The target is a bacterial FCP1 homology domain-containing protein.

Target sequence: MNIYLDIDGVILANDIQEAKHSKEFIKYLTDNHNVYWLTTHCKGDAEYTVNFVSRYFDPETIELLKKIKPTNWDTLKTEAIDFDKPFLWFDDQLFDSEKDELDCRNLLDSWIEIDLSKNVDQLKDLIENFPSKSNG

Starting nanobody, numbered sequentially like the target: QVQLVESGGGLVQPGGSLRLSCVDSRSSGRILKANWYRQAPGKERELVAALFVGGFENYADSVKGRFTISRDNAKNTVYLQMRDLKPEDTAVYYCNLIYQPGLRRLPWGQGTQVTVSS

Modelled complex:
Amino acid sequence: MNIYLDIDGVILANDIQEAKHSKEFIKYLTDNHNVYWLTTHCKGDAEYTVNFVSRYFDPETIELLKKIKPTNWDTLKTEAIDFDKPFLWFDDQLFDSEKDELDCRNLLDSWIEIDLSKNVDQLKDLIENFPSKSNG
Amino acid sequence: QVQLVESGGGLVQPGGSLRLSCVDSRSSGRILKANWYRQAPGKERELVAALFVGGFENYADSVKGRFTISRDNAKNTVYLQMRDLKPEDTAVYYCNLIYQPGLRRLPWGQGTQVTVSS
């Protein structure tokens, strides 16, 4: 399926440090799904995005991040989403207008809210709860 | 004080059908994953079906093609449609809901008894 992945508050914590379990989470996503950057740090150039975050991750994780595809959007992240295909969107916060775009399509549940302040282990818990992708 | 309420169980003949319902009496938020488990007397509780957001479904091998998990977003209700019931399906059925973002599991409800017998 298509995965849209934010950086800030998801794989990178507020103190500009790697989120707990982010390596395992990124590996799971890139091994099993079509992963796209959906972040203010990516406006069509995935190489720029990886260079931006490279100082926060180890070399093995950086190699995984290079597998993530770019998106291009102007005002709202929803501009880059392919609504005709199954997707999940990992983000800590959406604008009200982005929530409305999802909700009017009955797709608000496709947004997986990340809140590491409530659950520091959330990325690991998500891996453990993710469905079997290929044989479902 | 029981927050999860399972219903729709009963006595049916082999080959019959039932639809179980699971309601969170507080409507506690956005569901990430819904699960149905069952427990027969003297056995461990086993996962029967799971529904993850985005429409992903998983089933135990023993129920594939006979059971269907679904959700009504408007009512915030989770269902288990059971068809072609067999004596081996006799158990108490429990739902389990996982909410986002914290991924909190609610305590078990009382369950609903399904009995398949002639």

All structures and binding effects here are model predictions, and experiments might show something different.

## Step 1: Gln100Arg

We begin with Gln100Arg in the binder's CDR3, where the glutamine hydrogen-bonds to the backbone of target Glu113. Under this substitution, predicted binding is far worse, so the starting design remains our template. The variant cannot be placed reliably; perhaps arginine's length or charge fits poorly here.

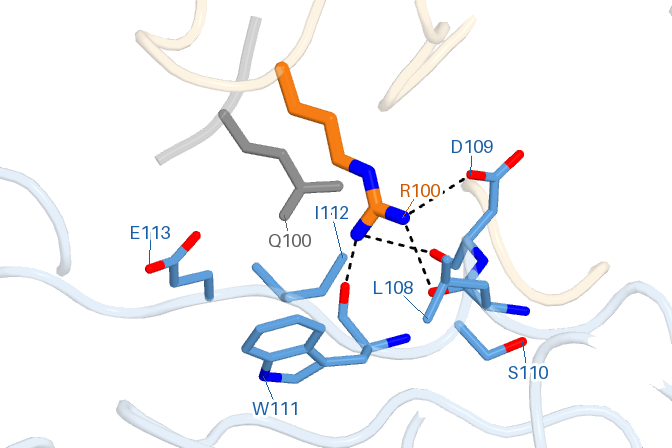
Gln100Arg near target Trp111, Ile112 and Glu113, with the old side chain gray, the new one orange and target residues blue. These views use one predicted model apiece and draw its polar contacts as dashes; only those that persist from model to model count as bonds in the text.

## Step 2: Phe52Leu

In CDR2, Phe52Leu replaces a ring nestled against target Leu88, Asn129, Phe130 and Pro131. Predicted affinity falls far below the template's, and no dependable pose emerges. Leucine is hydrophobic too, but probably cannot cover this patch as a flat ring does.

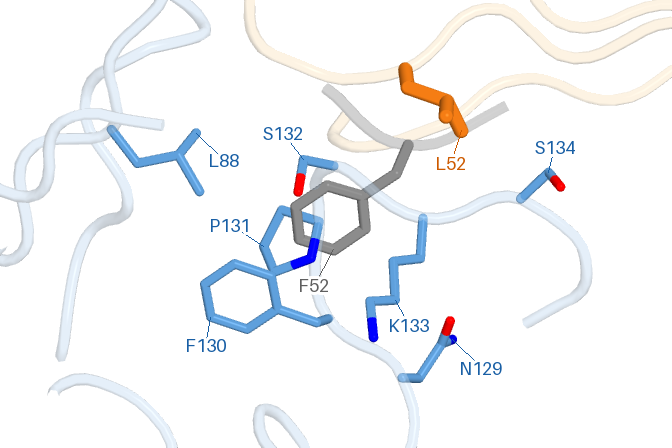
Phe52Leu with target Leu88, Asn129, Phe130 and Pro131.

## Step 3: Leu32Val/Lys33Ser

Now to CDR1, with Leu32Val/Lys33Ser. The leucine touches target Ile112 and Leu126, while the lysine lies against target Asn129 and hydrogen-bonds to its backbone. The pair hurts modelled binding and leaves the pose uncertain. Shorter side chains may fall short of their partners, though we cannot tell which matters.

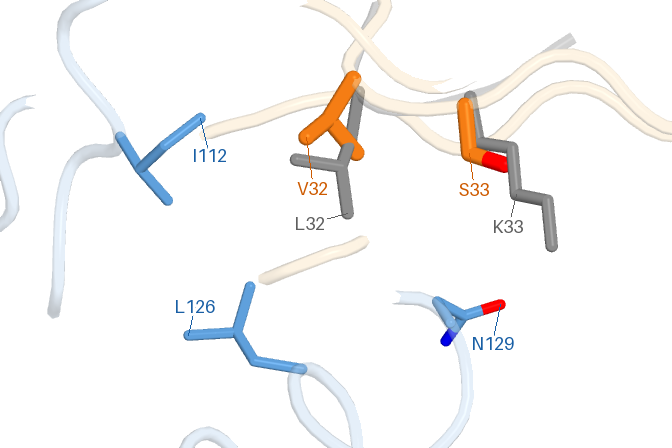
Leu32Val/Lys33Ser with target Ile112, Leu126 and Asn129.

## Step 4: Gly102Thr/Leu103Met

Gly102Thr/Leu103Met changes neighbours in CDR3. The glycine's backbone hydrogen-bonds to target Asn119, and the leucine rests on the target's helical Gln122, Asp125 and Leu126. With this pair, predicted binding is far better, and it becomes the template.

Both positions keep their partners, so the contacts don't explain the gain. Threonine may stiffen the loop, or flexible methionine may fit the helix more closely.

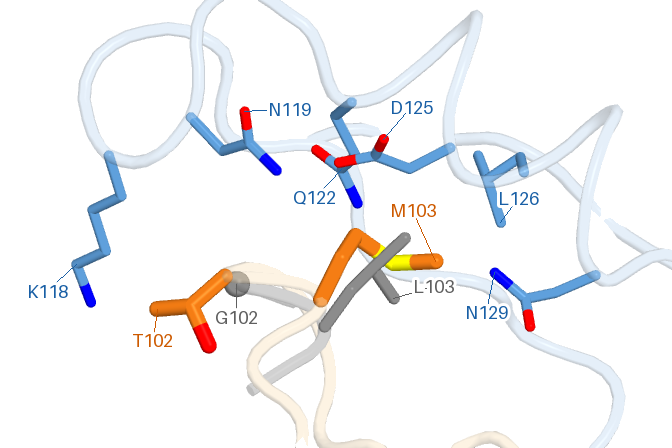
Gly102Thr/Leu103Met with target Asn119, Gln122, Asp125 and Leu126.

## Step 5: Leu32Gln/Lys33Asn

Leu32Gln/Lys33Asn alters the binder residues facing target Ile112 and Leu126, and the backbone of target Asn129, respectively. Computed affinity drops sharply from the template's.

Asn33 preserves the hydrogen bond, but Gln32 only grazes its partners. Nearby contacts rearrange, with binder Met103 trading target Gln122 for Asn129. A polar amide on a hydrophobic patch is a plausible cause, though not an isolated one.

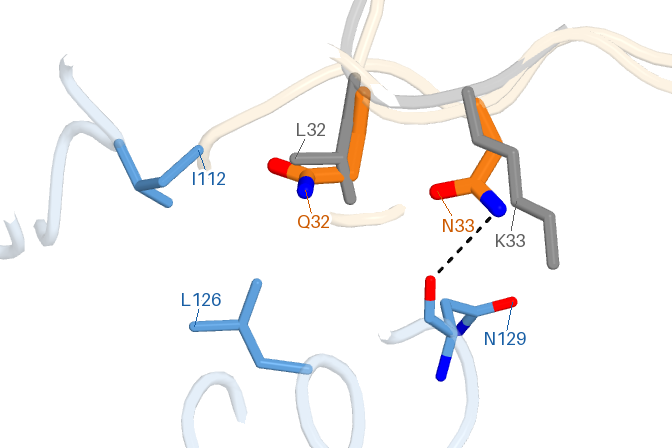
Leu32Gln/Lys33Asn with target Ile112, Leu126 and Asn129.

## Step 6: Arg30Ser/Phe52Met

Next is Arg30Ser/Phe52Met. In CDR1, Arg30 hydrogen-bonds to the backbones of target Leu108 and Trp111, leans on that tryptophan and forms a salt bridge with target Glu113. Binder Phe52 covers target Asn129 through Pro131.

The pair badly hurts predicted binding, and no trustworthy pose results. Serine lacks arginine's reach and charge, and methionine has no ring; either could be responsible.

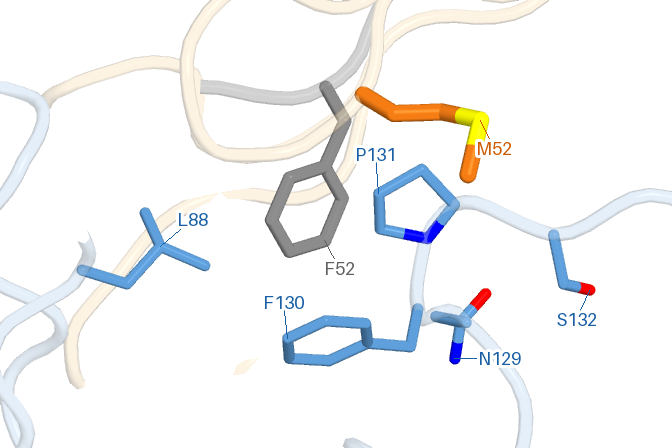
Phe52Met, overlaid on the template's pose, with target Leu88, Asn129, Phe130 and Pro131.

## Step 7: Arg30Tyr/Lys33His

Arg30Tyr/Lys33His puts rings in place of the binder's arginine, with its links to target Leu108, Trp111 and Glu113, and its lysine, bonded to target Asn129. Binding is expected to be far worse, and the placement is unreliable. Rigid rings probably struggle to mimic these long, positively charged hydrogen-bond donors.

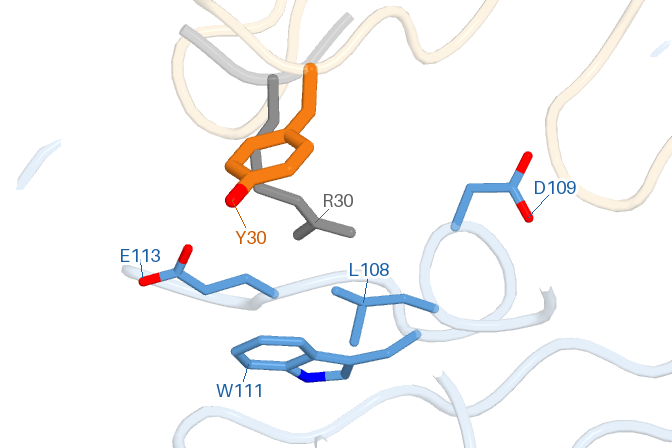
Arg30Tyr with target Leu108, Asp109, Trp111 and Glu113.

## Step 8: Arg30Gly/Phe52Trp

Arg30Gly/Phe52Trp removes the side chain gripping target Leu108, Trp111 and Glu113, and enlarges the ring over target Asn129 through Pro131. Predicted affinity is greatly diminished, with no settled pose. Losing the arginine might suffice, so we cannot judge tryptophan by itself.

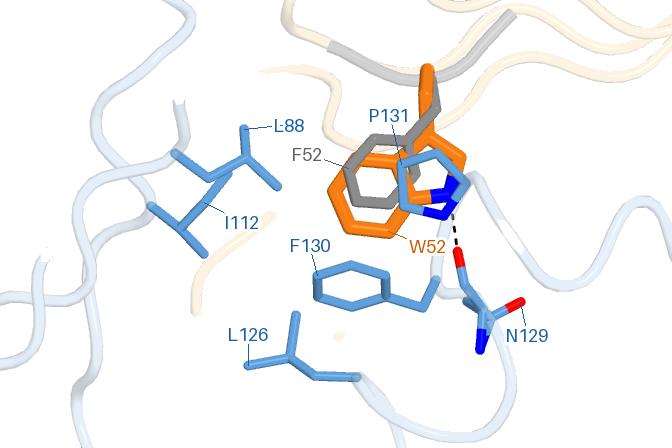
Phe52Trp with target Leu88, Leu126, Asn129, Phe130 and Pro131.

## Step 9: Ala34Arg

Ala34Arg changes a CDR1 residue that has no lasting contact with the target. It neither helps nor hurts modelled binding, and the template keeps alanine. Although binder Phe56 picks up target Pro86, the arginine finds no steady partner, which probably explains its small effect.

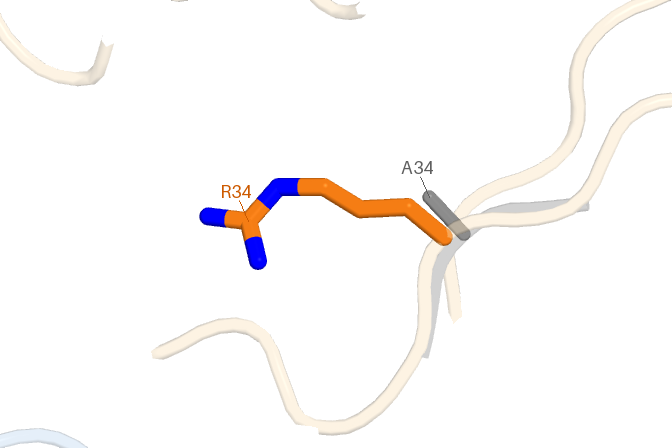
Ala34Arg, with no target residue near enough to draw.

## Step 10: Gln100Leu

Gln100Leu replaces the binder side chain bonded to the backbone of target Glu113. Predicted binding is essentially unaffected, and glutamine stays.

Leucine settles against target Ile112, while binder Arg30 loses its salt bridge to Glu113. Hydrophobic contact may offset the polar losses. So arginine's trouble in step 1 was probably more than a missing hydrogen bond.

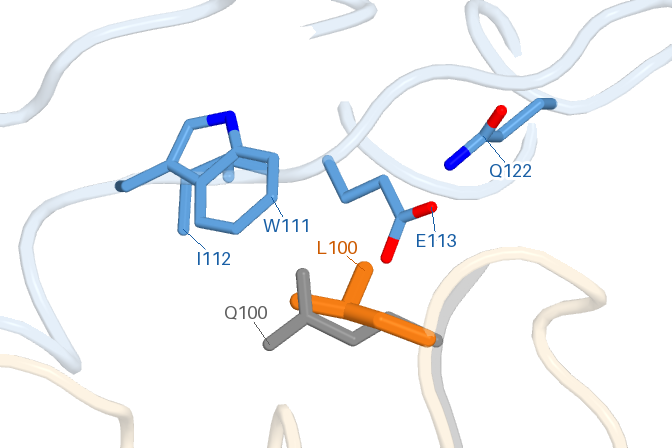
Gln100Leu with target Trp111, Ile112, Glu113 and Gln122.

## Step 11: Leu32Phe/Lys33Ala

Leu32Phe/Lys33Ala enlarges the residue on target Ile112 and Leu126, and trims the one bonded to target Asn129. Computed affinity declines relative to the template.

Phe32 keeps leucine's partners and adds Asn129, but Ala33 holds nothing steadily. Binder Phe52 loses target Asn129 and Phe130, and binder Met103 loses target Gln122. The ring may crowd its neighbours, or the missing lysine bond may be the cost.

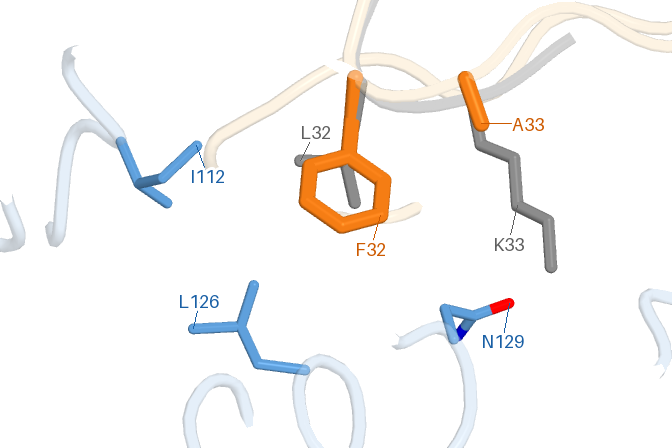
Leu32Phe/Lys33Ala with target Ile112, Leu126 and Asn129.

## Step 12: Phe52Arg/Asn58His

Phe52Arg/Asn58His changes CDR2, where the phenylalanine covers target Asn129 through Pro131 and the asparagine just brushes target Ser132. The pair severely hurts predicted binding, leaving no credible pose. Charge on a largely hydrophobic patch is the likelier problem, though histidine is not tested alone.

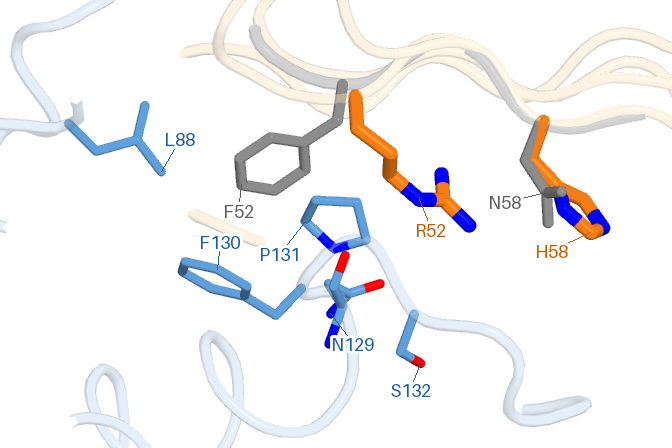
Phe52Arg/Asn58His, overlaid on the template's pose, with target Leu88 and Asn129 through Ser132.

## Step 13: Pro101Lys

Pro101Lys replaces a CDR3 proline that sits against target Glu113 and Asp115, its backbone hydrogen-bonded to target Gln122. With lysine, modelled binding is far worse.

The lysine gains a salt bridge to Glu113 but approaches the like-charged target Lys118. Binder Thr102 loses its bond to target Asn119, and binder Gln100 changes partners. Repulsion and a loosened loop probably outweigh the new ion pair.

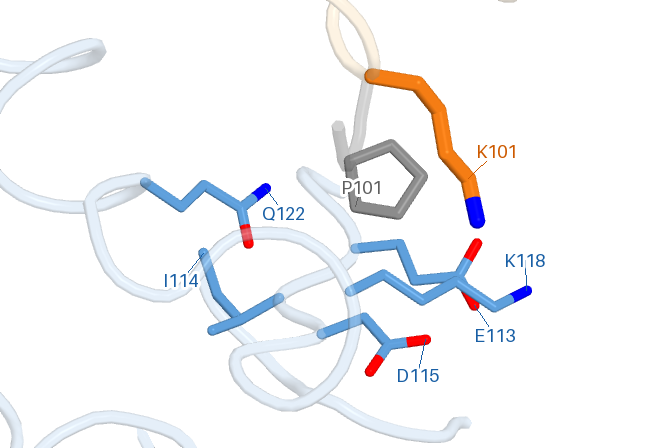
Pro101Lys with target Glu113, Asp115, Lys118 and Gln122.

## Step 14: Val53Ala

Val53Ala shortens a CDR2 side chain that presses against target Asp109. Predicted affinity improves, and this becomes the template.

Alanine only skims target Leu88, Asp109 and Ile112. But look next door: the backbone of binder Gly54 now hydrogen-bonds to Asp109, including its backbone, and binder Phe56 reaches target Pro86. Less bulk apparently lets the loop sit closer.

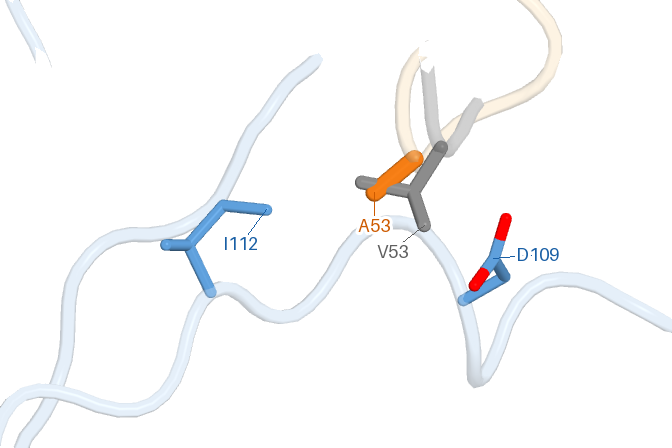
Val53Ala with target Asp109 and Ile112.

## Step 15: Thr102Gly

Thr102Gly restores glycine where the binder's backbone bonds to target Asn119, leaving Met103 in place. The reversion greatly hurts computed binding, so threonine stays.

The pose shifts, position 102 loses steady contact, and binder Arg30 loses its salt bridge to target Glu113. Glycine made the Asn119 bond in the starting design, so threonine may work by steadying the loop. It matters in this template, while methionine's share remains unknown.

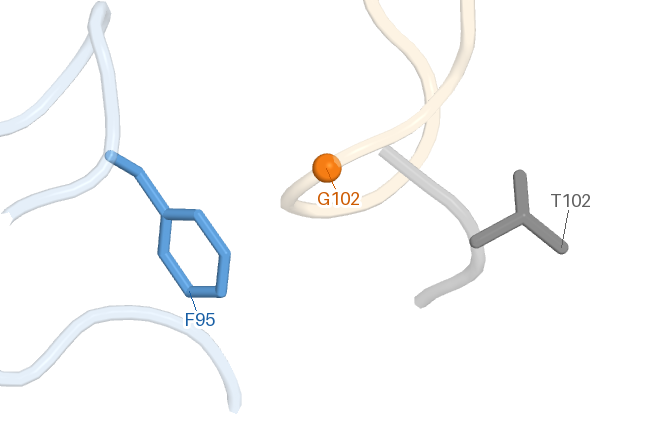
Thr102Gly, with the template overlaid on the variant's pose and target Phe95 drawn.

## Step 16: Leu32Arg/Phe52Leu

Leu32Arg/Phe52Leu changes the leucine on target Ile112 and Leu126, and the ring on target Leu88 and Asn129 through Pro131. Predicted binding is far worse, with no convincing placement. Phe52Leu alone did similar damage earlier, so arginine's own effect is unclear.

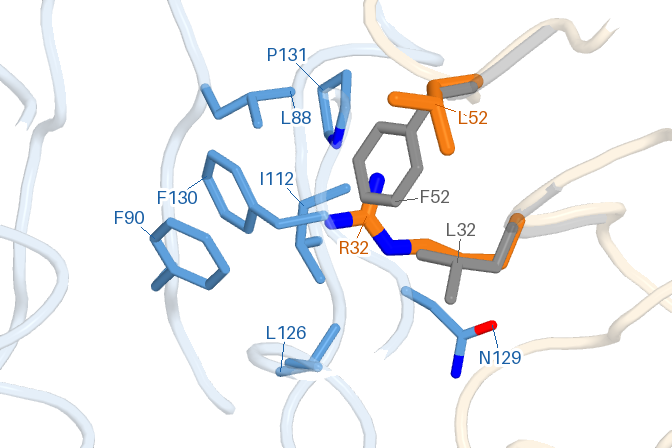
Leu32Arg/Phe52Leu, overlaid on the template's pose, with target Leu88, Ile112, Leu126 and Phe130.

## Step 17: Leu32Ile

Leu32Ile reshapes the binder side chain touching target Ile112 and Leu126. Predicted affinity is retained, and the template keeps leucine. Isoleucine holds Ile112 but loses Leu126, while binder Lys33 gains contact with target Asn129. Similar size and hydrophobicity probably make the swap tolerable.

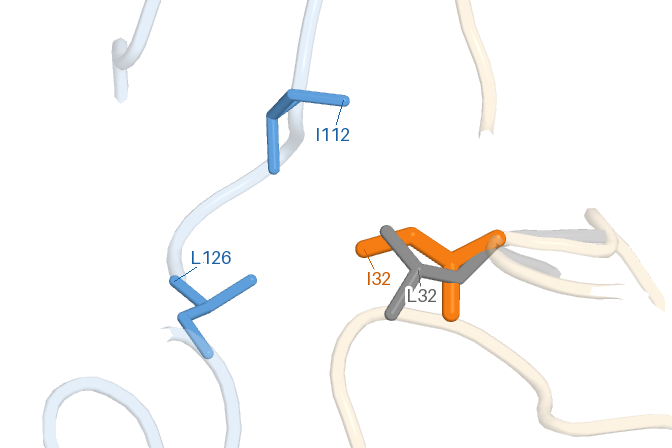
Leu32Ile with target Ile112 and Leu126.

## What the predictions favor

The best design carries Val53Ala/Gly102Thr/Leu103Met. It has a confidently modelled interface and is predicted to bind far better than the start.

Final sequence: QVQLVESGGGLVQPGGSLRLSCVDSRSSGRILKANWYRQAPGKERELVAALFAGGFENYADSVKGRFTISRDNAKNTVYLQMRDLKPEDTAVYYCNLIYQPTMRRLPWGQGTQVTVSS

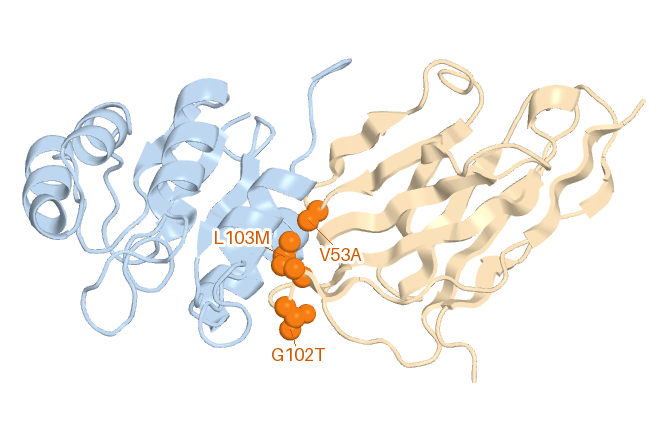
The final complex, with the target pale blue, the binder pale orange and side chains that differ from the start as orange spheres.

The predictions favor well-fitted hydrophobic side chains: phenylalanine at binder position 52 for target Leu88, Phe130 and Pro131, and leucine or isoleucine at 32 for the Ile112 and Leu126 patch. Binder Phe56, never varied, extends the coverage to target Met1 and Pro86.

For polar contacts, they favor keeping binder Arg30 by target Leu108, Trp111 and Glu113, and binder Lys33 by target Asn129, although both were only changed in pairs. Target Asp109 pairs with the binder's unvaried framework Arg71 and, with a small residue at 53, bonds to the backbone of binder Gly54.

In CDR3, they favor glutamine or leucine at 100, then Pro101 and Thr102, probably to hold the backbone against target Gln122 and Asn119, with Met103 along the target helix.

They argue against replacing the binder's Phe52, putting polar residues at 32 or glycine at 102, and adding positive charge at 100 or 101, even with the target's acidic Glu113 close by.